# A helical minibinder against a Glomeraceae C2 domain protein

A tryptophan sits on a strand of the target, a C2 domain-containing protein from Glomeraceae, with an acidic loop just beyond it and several lysines nearby. It offers a binder a broad nonpolar surface amid charged side chains. All structures and binding outcomes here are computed rather than measured, so they may be mistaken.

Target sequence: MTKGTLTVIVVSAKGLKNADDVGKSDPYVRLWVDDVDSQRTTTKVGTLDPIWNETFKFPITHQNKLHFKIWDSDAPEKEGKDDKLASGSIDLKNVFEKGSEEKTHELTHNLGFSKDGVITFKLTFAPSA

Starting binder: DEEELRVLLAYFARLHNKLRRILYDLRQAIIAKANSSSGKERKRLQYEIEALIDEAEDIITFIGETYEDIMKALQ

Predicted starting complex, target first:
Amino acid sequence: MTKGTLTVIVVSAKGLKNADDVGKSDPYVRLWVDDVDSQRTTTKVGTLDPIWNETFKFPITHQNKLHFKIWDSDAPEKEGKDDKLASGSIDLKNVFEKGSEEKTHELTHNLGFSKDGVITFKLTFAPSA
Amino acid sequence: DEEELRVLLAYFARLHNKLRRILYDLRQAIIAKANSSSGKERKRLQYEIEALIDEAEDIITFIGETYEDIMKALQ
């Protein structure tokens, strides 16, 4: 079993679309490798092409995928529920083998789906000593 | 690998128990909403119900992935 520390940089997304209107969104990313600890980026206000460059670390013992969801924060309306803009997962096999990987993932859950909608991660893996 | 199978089976059992707790919490939130006369409290409970459903879907995804991992380890 692969053990160590996965470092994930959530770099950016491009081409996000809001299914309900053509206005701008306040996106953030929630990411996780198992059921215990999810982590999230900050919210980028008023953009469909957010740049985060935010770093997260996950301990790896048996996990083999990074899962993510991209949400539109409804902060001005506190009673509203955040809308999910996209979701997906990244297989970690390559980063475990190569030590690092830059992955640009096509977004498939956006109702305004376009071939140009993407999210970019930079992954590194440090095996346990 | 026997150690890998033990880890995956323990994880599978934990996911199963977590889903049962989510379903319990979901039932309690639905009952609380049905008994609430406050519009604000009912809206808060509706958000909680929707969040619990989303969490359950995530757990179900992990269960399926863990099952696949178990089947691979048995080969």

That tryptophan is W32, and the loop carries D34 and D35. The 75-residue binder meets the site with two helices. Helix 1 runs past target M1, H62 and D35, while helix 2 stretches from target E79 and K81 across K69 and W32 to H67 and N64. Each trial is compared with the baseline, meaning the best design so far.

## Helix 1 and the edges of the site

Trial 1 makes the replacements E4M, V7Y and K18E, and predicted affinity is lower. In the baseline, binder E4 and V7 rest against target M1, V7 also touches H62, and binder K18 holds target D35 through a salt bridge and a backbone hydrogen bond. The variant cannot be placed reliably. Putting an acid beside D35 is a plausible cost, although the three effects cannot be separated.

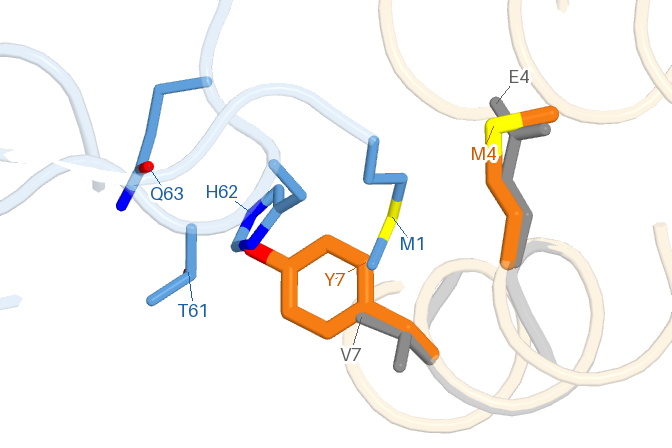
V7Y and E4M are overlaid on the baseline pose near target M1, T61, H62 and Q63, with old side chains gray, new ones orange and target residues blue. Throughout, dashed lines are the polar contacts of just the one model drawn; the discussion ignores those that don't recur across predictions.

Trial 2, E68K, leaves predicted affinity about the same. Neither side chain at this helix 2 position steadily touches the target, which probably explains why a charge reversal is tolerated. Binder Y11 gains contact with target D34, and binder E65 with target K65, without evident benefit. The replacement is not kept.

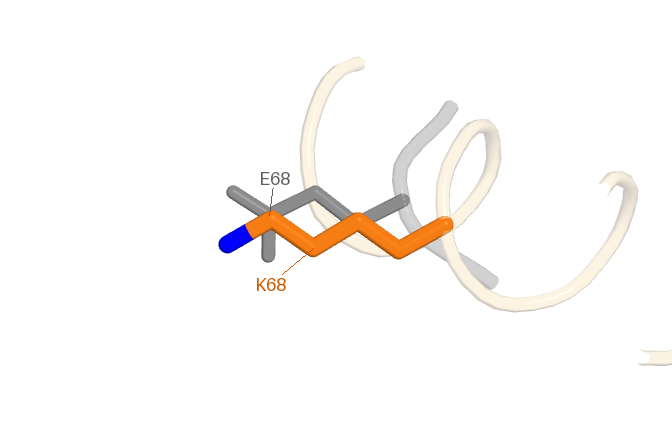
E68K is shown with no target residue near enough to draw.

With L15K and E50L in trial 3, predicted affinity is much lower. Binder L15 originally lies against target D35, and binder E50 against target K81; the variant has no dependable bound arrangement. A lysine near D35 looks attractive on charge alone, but losing the leucine's fit, or the acid beside K81, may outweigh any attraction.

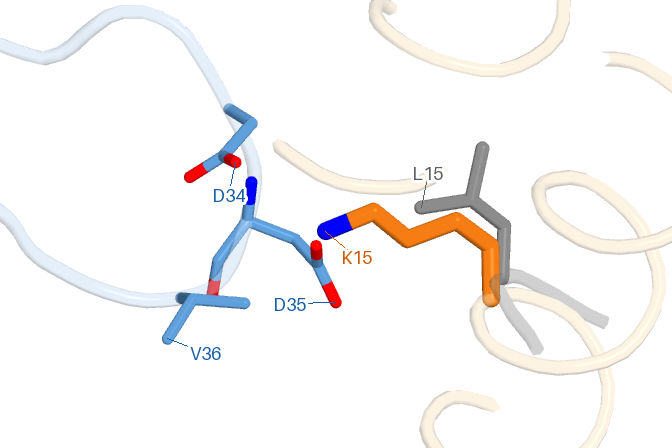
L15K is superimposed on the baseline pose beside target D34, D35 and V36.

## Helix 2 across the strands

Trial 4 combines E4I, F62L and E65P and gives much lower predicted affinity. In the baseline, binder E4 touches target M1, F62 covers target W32 through D35 and H67, and E65 hydrogen-bonds to H67. The new contacts are uncertain. Proline is a natural suspect because it lacks the backbone NH that a helix needs, but it is not tested alone.

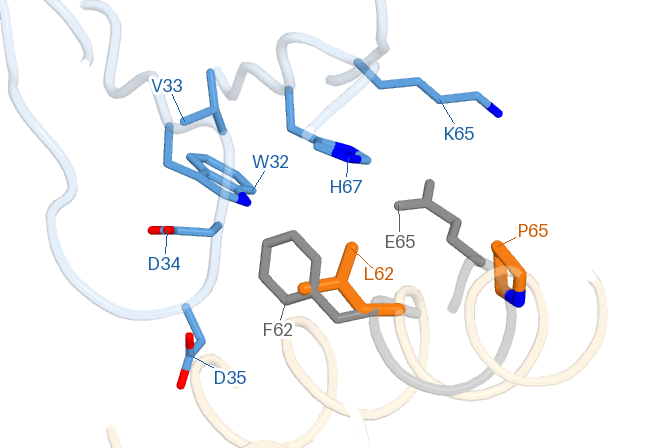
F62L and E65P are overlaid on the baseline pose with target W32, V33, D34, D35, K65 and H67.

Trial 5 pairs Y47N with D54E, and predicted affinity is higher. Binder Y47 gives up its hydrogen bonds to the backbone of target E79 and G80, and the smaller N47 touches K81. Binder K43 also loses its salt bridge to E79. Position 54 switches from target K81 to salt bridges with K69 and K84. An acid may be better placed between these strand lysines, though either replacement could drive the shift. Both enter the baseline.

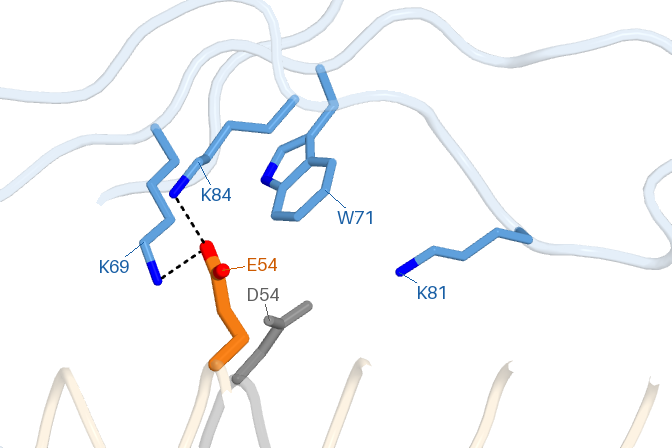
D54E is shown among target K69, W71, K81 and K84.

Trial 6 makes only F62M, and predicted affinity is much higher. Methionine keeps the contacts with target W32, D34 and D35 but drops those with V33 and H67. Binder D58 now reaches W32, while binder E65 loses a salt bridge to target K65. A slimmer, flexible side chain may let the helix settle better than a rigid ring does, even while touching less itself. M62 is carried forward.

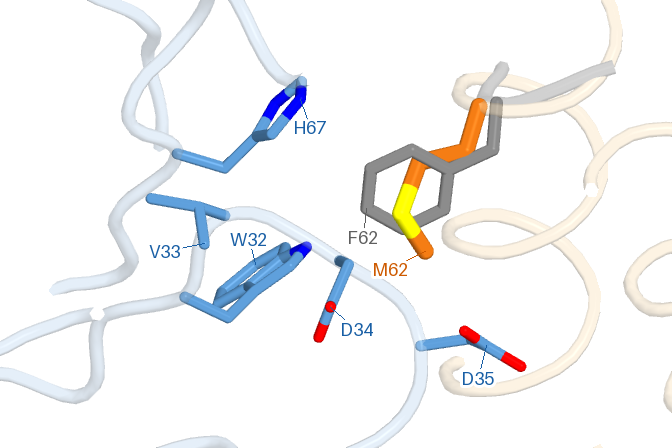
F62M appears beside target W32, V33, D34, D35 and H67.

## The acidic loop and the lysines

For E4V with R14K, trial 7, predicted affinity is much lower. Baseline E4 touches target M1 and R14 forms a salt bridge with target D35, but no trustworthy placement emerges for the variant. Lysine preserves the charge while losing arginine's reach and broad hydrogen-bonding group. That may matter, as may valine's weaker preference for a helix.

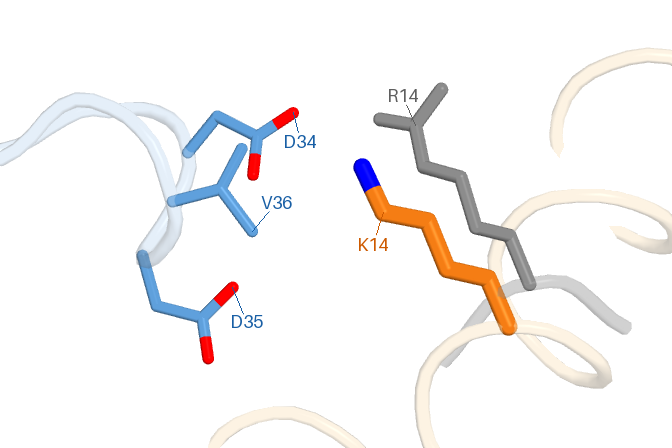
R14K is shown near target D34, D35 and V36.

Trial 8 restores aspartate with E54D, and predicted affinity is essentially unchanged. The shorter acid loses contact with target W71 but keeps the salt bridges to K69 and K84, and binder N47 regains contact with target K81. Charge therefore seems more important than length here, so extra reach alone is a doubtful explanation for trial 5. The baseline keeps E54.

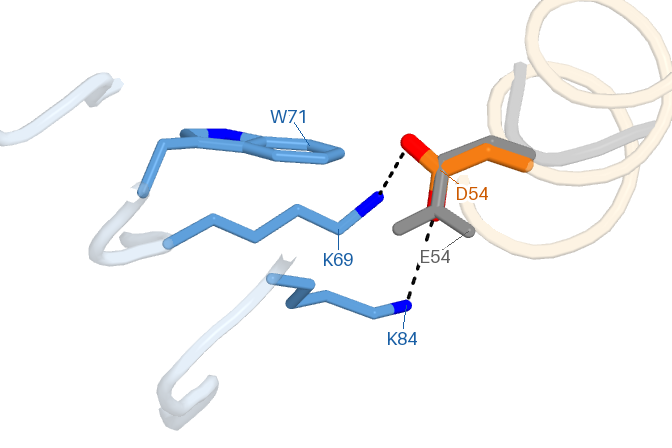
E54D appears with target K69, W71 and K84.

Trial 9 introduces Y11T and E65D, with much lower predicted affinity. Binder Y11 lies against target D34 and H62, whereas threonine offers only a hydrogen bond to H62. D65 retains the contacts with target K65 and H67 and adds a salt bridge to K65. Binder R14 gains a bridge to target D34, while K18 stops resting against D35. The new charge pairs may be poor compensation for the lost aromatic surface.

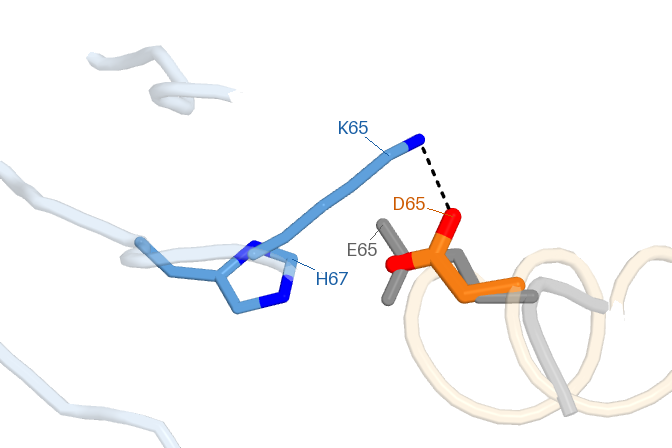
E65D is shown beside target K65 and H67.

## The target's N-terminus and the rim

L8I and K40Q together, in trial 10, give lower predicted affinity. Binder L8 only grazes target H62, whereas I8 rests on M1, and binder E4 gains a hydrogen bond to the M1 backbone. Position 40 has no lasting contact in either form. These contacts do not explain the decline.

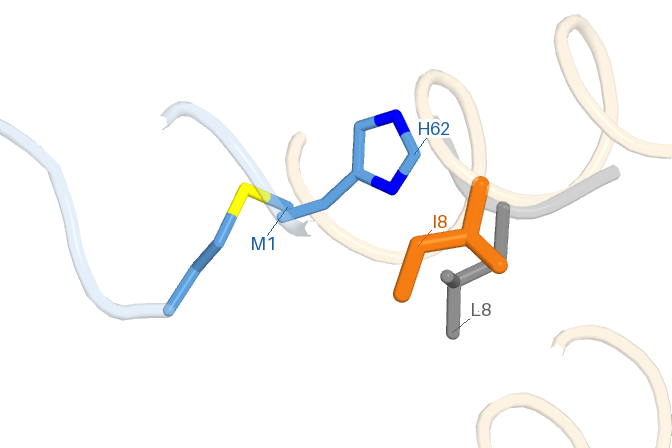
L8I is shown with target M1 and H62.

After E55Q in trial 11, predicted affinity is about level with the baseline. Unlike its neighbor E54, this binder residue has no steady partner before or after, so its charge appears dispensable. Binder N47 again picks up target K81, and the baseline stays as it is.

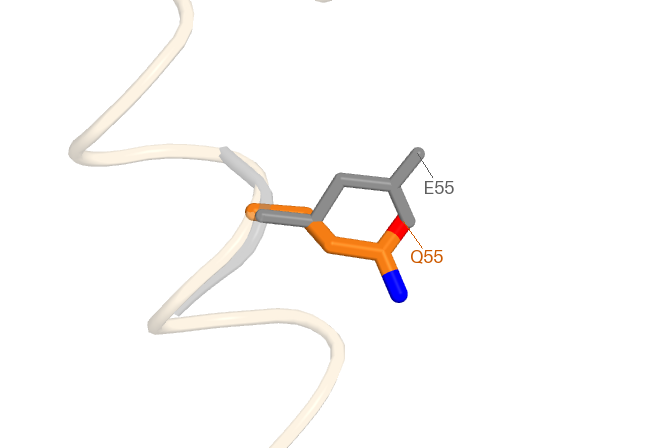
E55Q appears with no target residue within drawing distance.

## Along both helices, from H62 to K84

Trial 12 brings V7S, Y11N and D58E, and predicted affinity is much lower. In the baseline, binder V7 and Y11 together cover target M1, D34 and H62, while D58 touches W32 and pairs with K69. The variant's position is unresolved. Smaller polar residues probably weaken the helix 1 packing, consistent with trial 9, although the longer acid could also fit poorly.

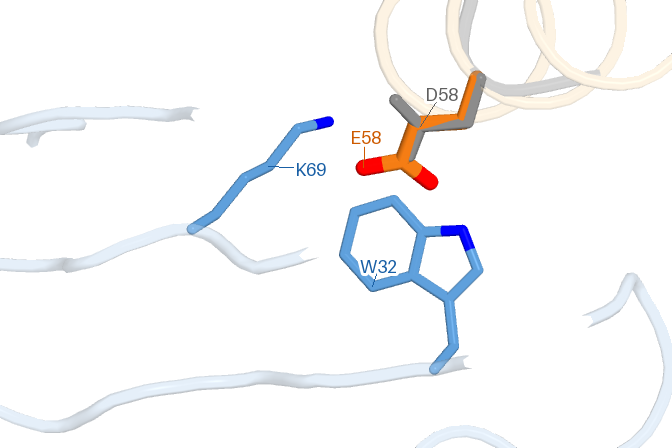
D58E is overlaid on the baseline pose near target W32 and K69.

In trial 13, E4S, K43D and E54T yield much lower predicted affinity. Binder E4 contacts target M1, K43 only brushes E79, and E54 lies against W71 while bridging K69 and K84. No reliable complex shows what replaces these contacts. Threonine cannot form the salt bridges, however, and D43 might repel target E79.

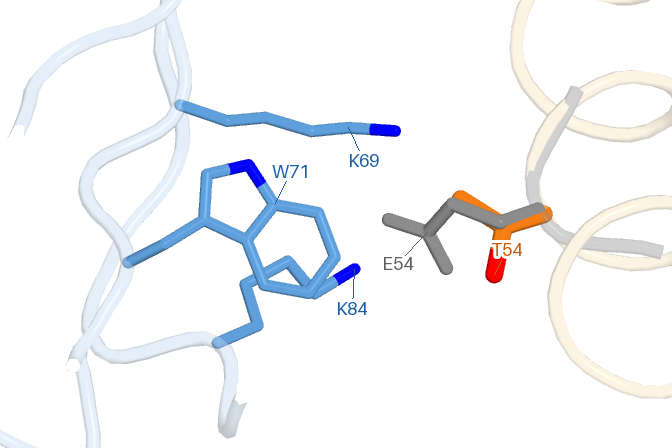
E54T is superimposed on the baseline pose with target K69, W71 and K84.

Trial 14 tests V7L, L15I and E54W; predicted affinity is much lower. The first two reshape the side chains facing target M1, H62 and D35, and the third puts a bulky neutral ring where an acid joins K69 and K84. With no dependable placement, the cause is uncertain, but this variant shares the loss of that acid with trial 13.

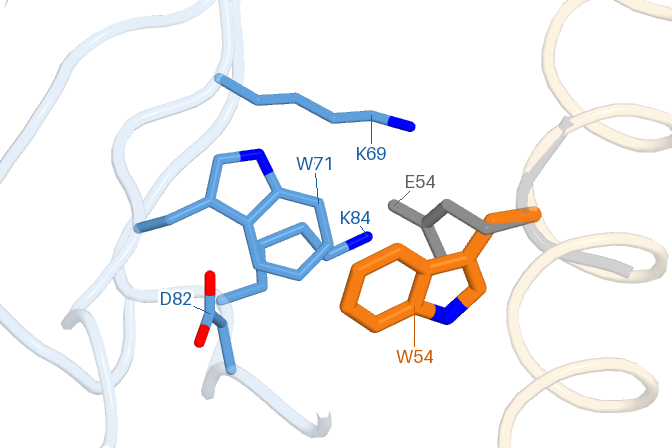
E54W is overlaid on the baseline pose beside target K69, W71, D82 and K84.

## The patch around W32 and H67

Trial 15 takes E65D alone, and predicted affinity is lower. The shorter side chain still touches target K65 and gains a salt bridge to it, but loses the hydrogen bond to H67. Glutamate's reach seems to suit this spot, though that bond cannot be the whole story, since it survives in trial 9. The larger drop there suggests that Y11T carries its own cost.

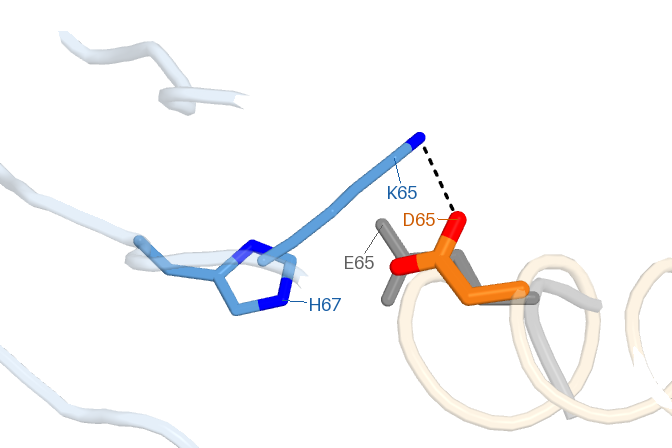
E65D appears with target K65 and H67.

Trial 16 joins M62L to E65D, and predicted affinity is about the same as the baseline's. Leucine keeps contact with target D34 and D35 but leaves W32, while D65 holds both the K65 salt bridge and the H67 hydrogen bond. Comparison with trial 15 suggests that leucine offsets the shorter acid, perhaps by subtly reseating the helix. The pair is not adopted.

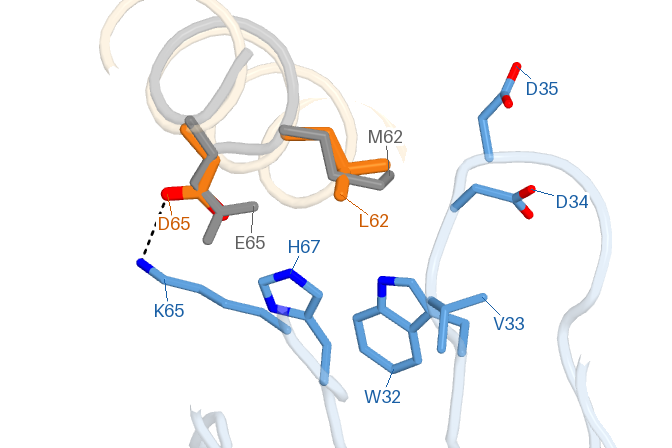
M62L and E65D are shown with target W32, V33, D34, D35, K65 and H67.

With D25N, M62L and E68K in trial 17, predicted affinity is higher. L62 again rests on target D34 and D35 without methionine's W32 contact, and binder positions 25 and 68 have no steady partners before or after. Leucine's fit is a plausible contributor, given trial 16 and the neutral result of E68K in trial 2, but the shift toward positive charge could also help. All three enter the baseline.

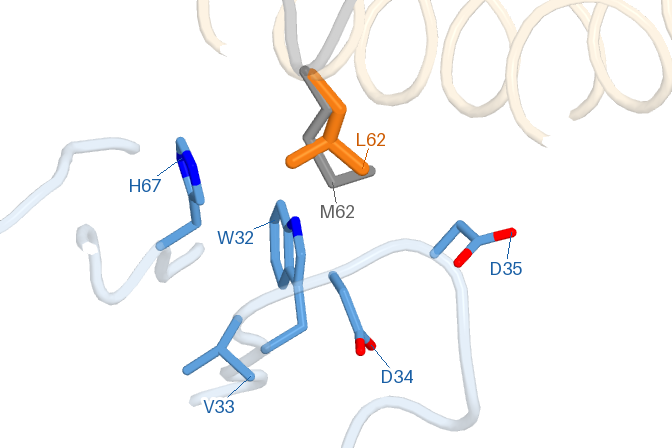
M62L appears beside target W32, V33, D34, D35 and H67.

Trial 18 makes E3D, N47L and E65W, and predicted affinity is much lower. Binder E3 has no stable contact and N47 only skims target E79 and K81, whereas E65 engages K65 and H67. The variant cannot be positioned with confidence. A large ring at that polar contact is the likeliest problem, though it is not isolated.

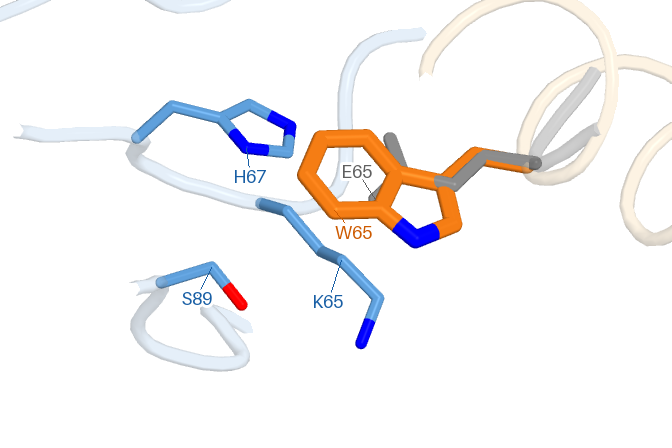
E65W is overlaid on the baseline pose near target K65, H67 and S89.

## The whole interface

The best design comes from trial 17. It carries D25N, Y47N, D54E, F62L and E68K, with a confidently modelled interface and much higher predicted affinity than the start.

Final binder: DEEELRVLLAYFARLHNKLRRILYNLRQAIIAKANSSSGKERKRLQNEIEALIEEAEDIITLIGETYKDIMKALQ

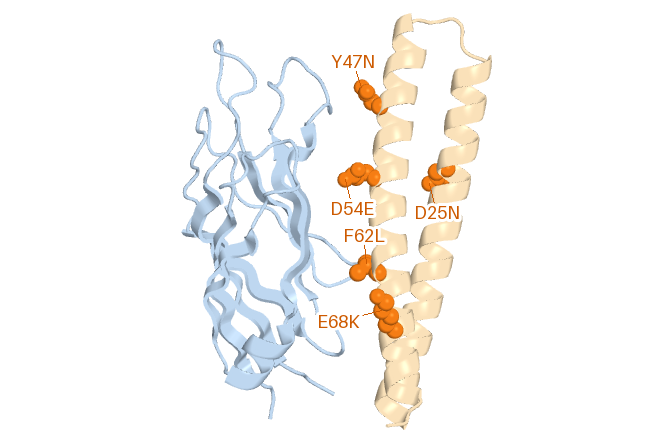
The final complex shows the target in pale blue and the binder in pale orange, with side chains that differ from the start as orange spheres.

On helix 2, the predictions favor a nonaromatic hydrophobic residue, leucine or methionine, at binder position 62 against target D34 and D35. Around it they favor acids: either aspartate or glutamate at 54 for target K69 and K84, and glutamate at 65 for K65 and H67. The best design also retains binder E50, D58 and D69, facing target K81, K69 and N64 respectively, though none is tested alone.

On helix 1, the predictions favor keeping E4, V7, L8 and the aromatic Y11 around target M1 and H62, with L15 and the basic R14 and K18 at target D35. Binder positions 55 and 68 tolerate changes of charge.

The clearest thing to avoid is phenylalanine at 62, followed by aspartate at 65 alongside M62. The predictions also disfavor designs with a neutral residue at 54, a small polar one at 11, an acid at 18, or proline or tryptophan at 65, although each of those warnings rests on combined replacements.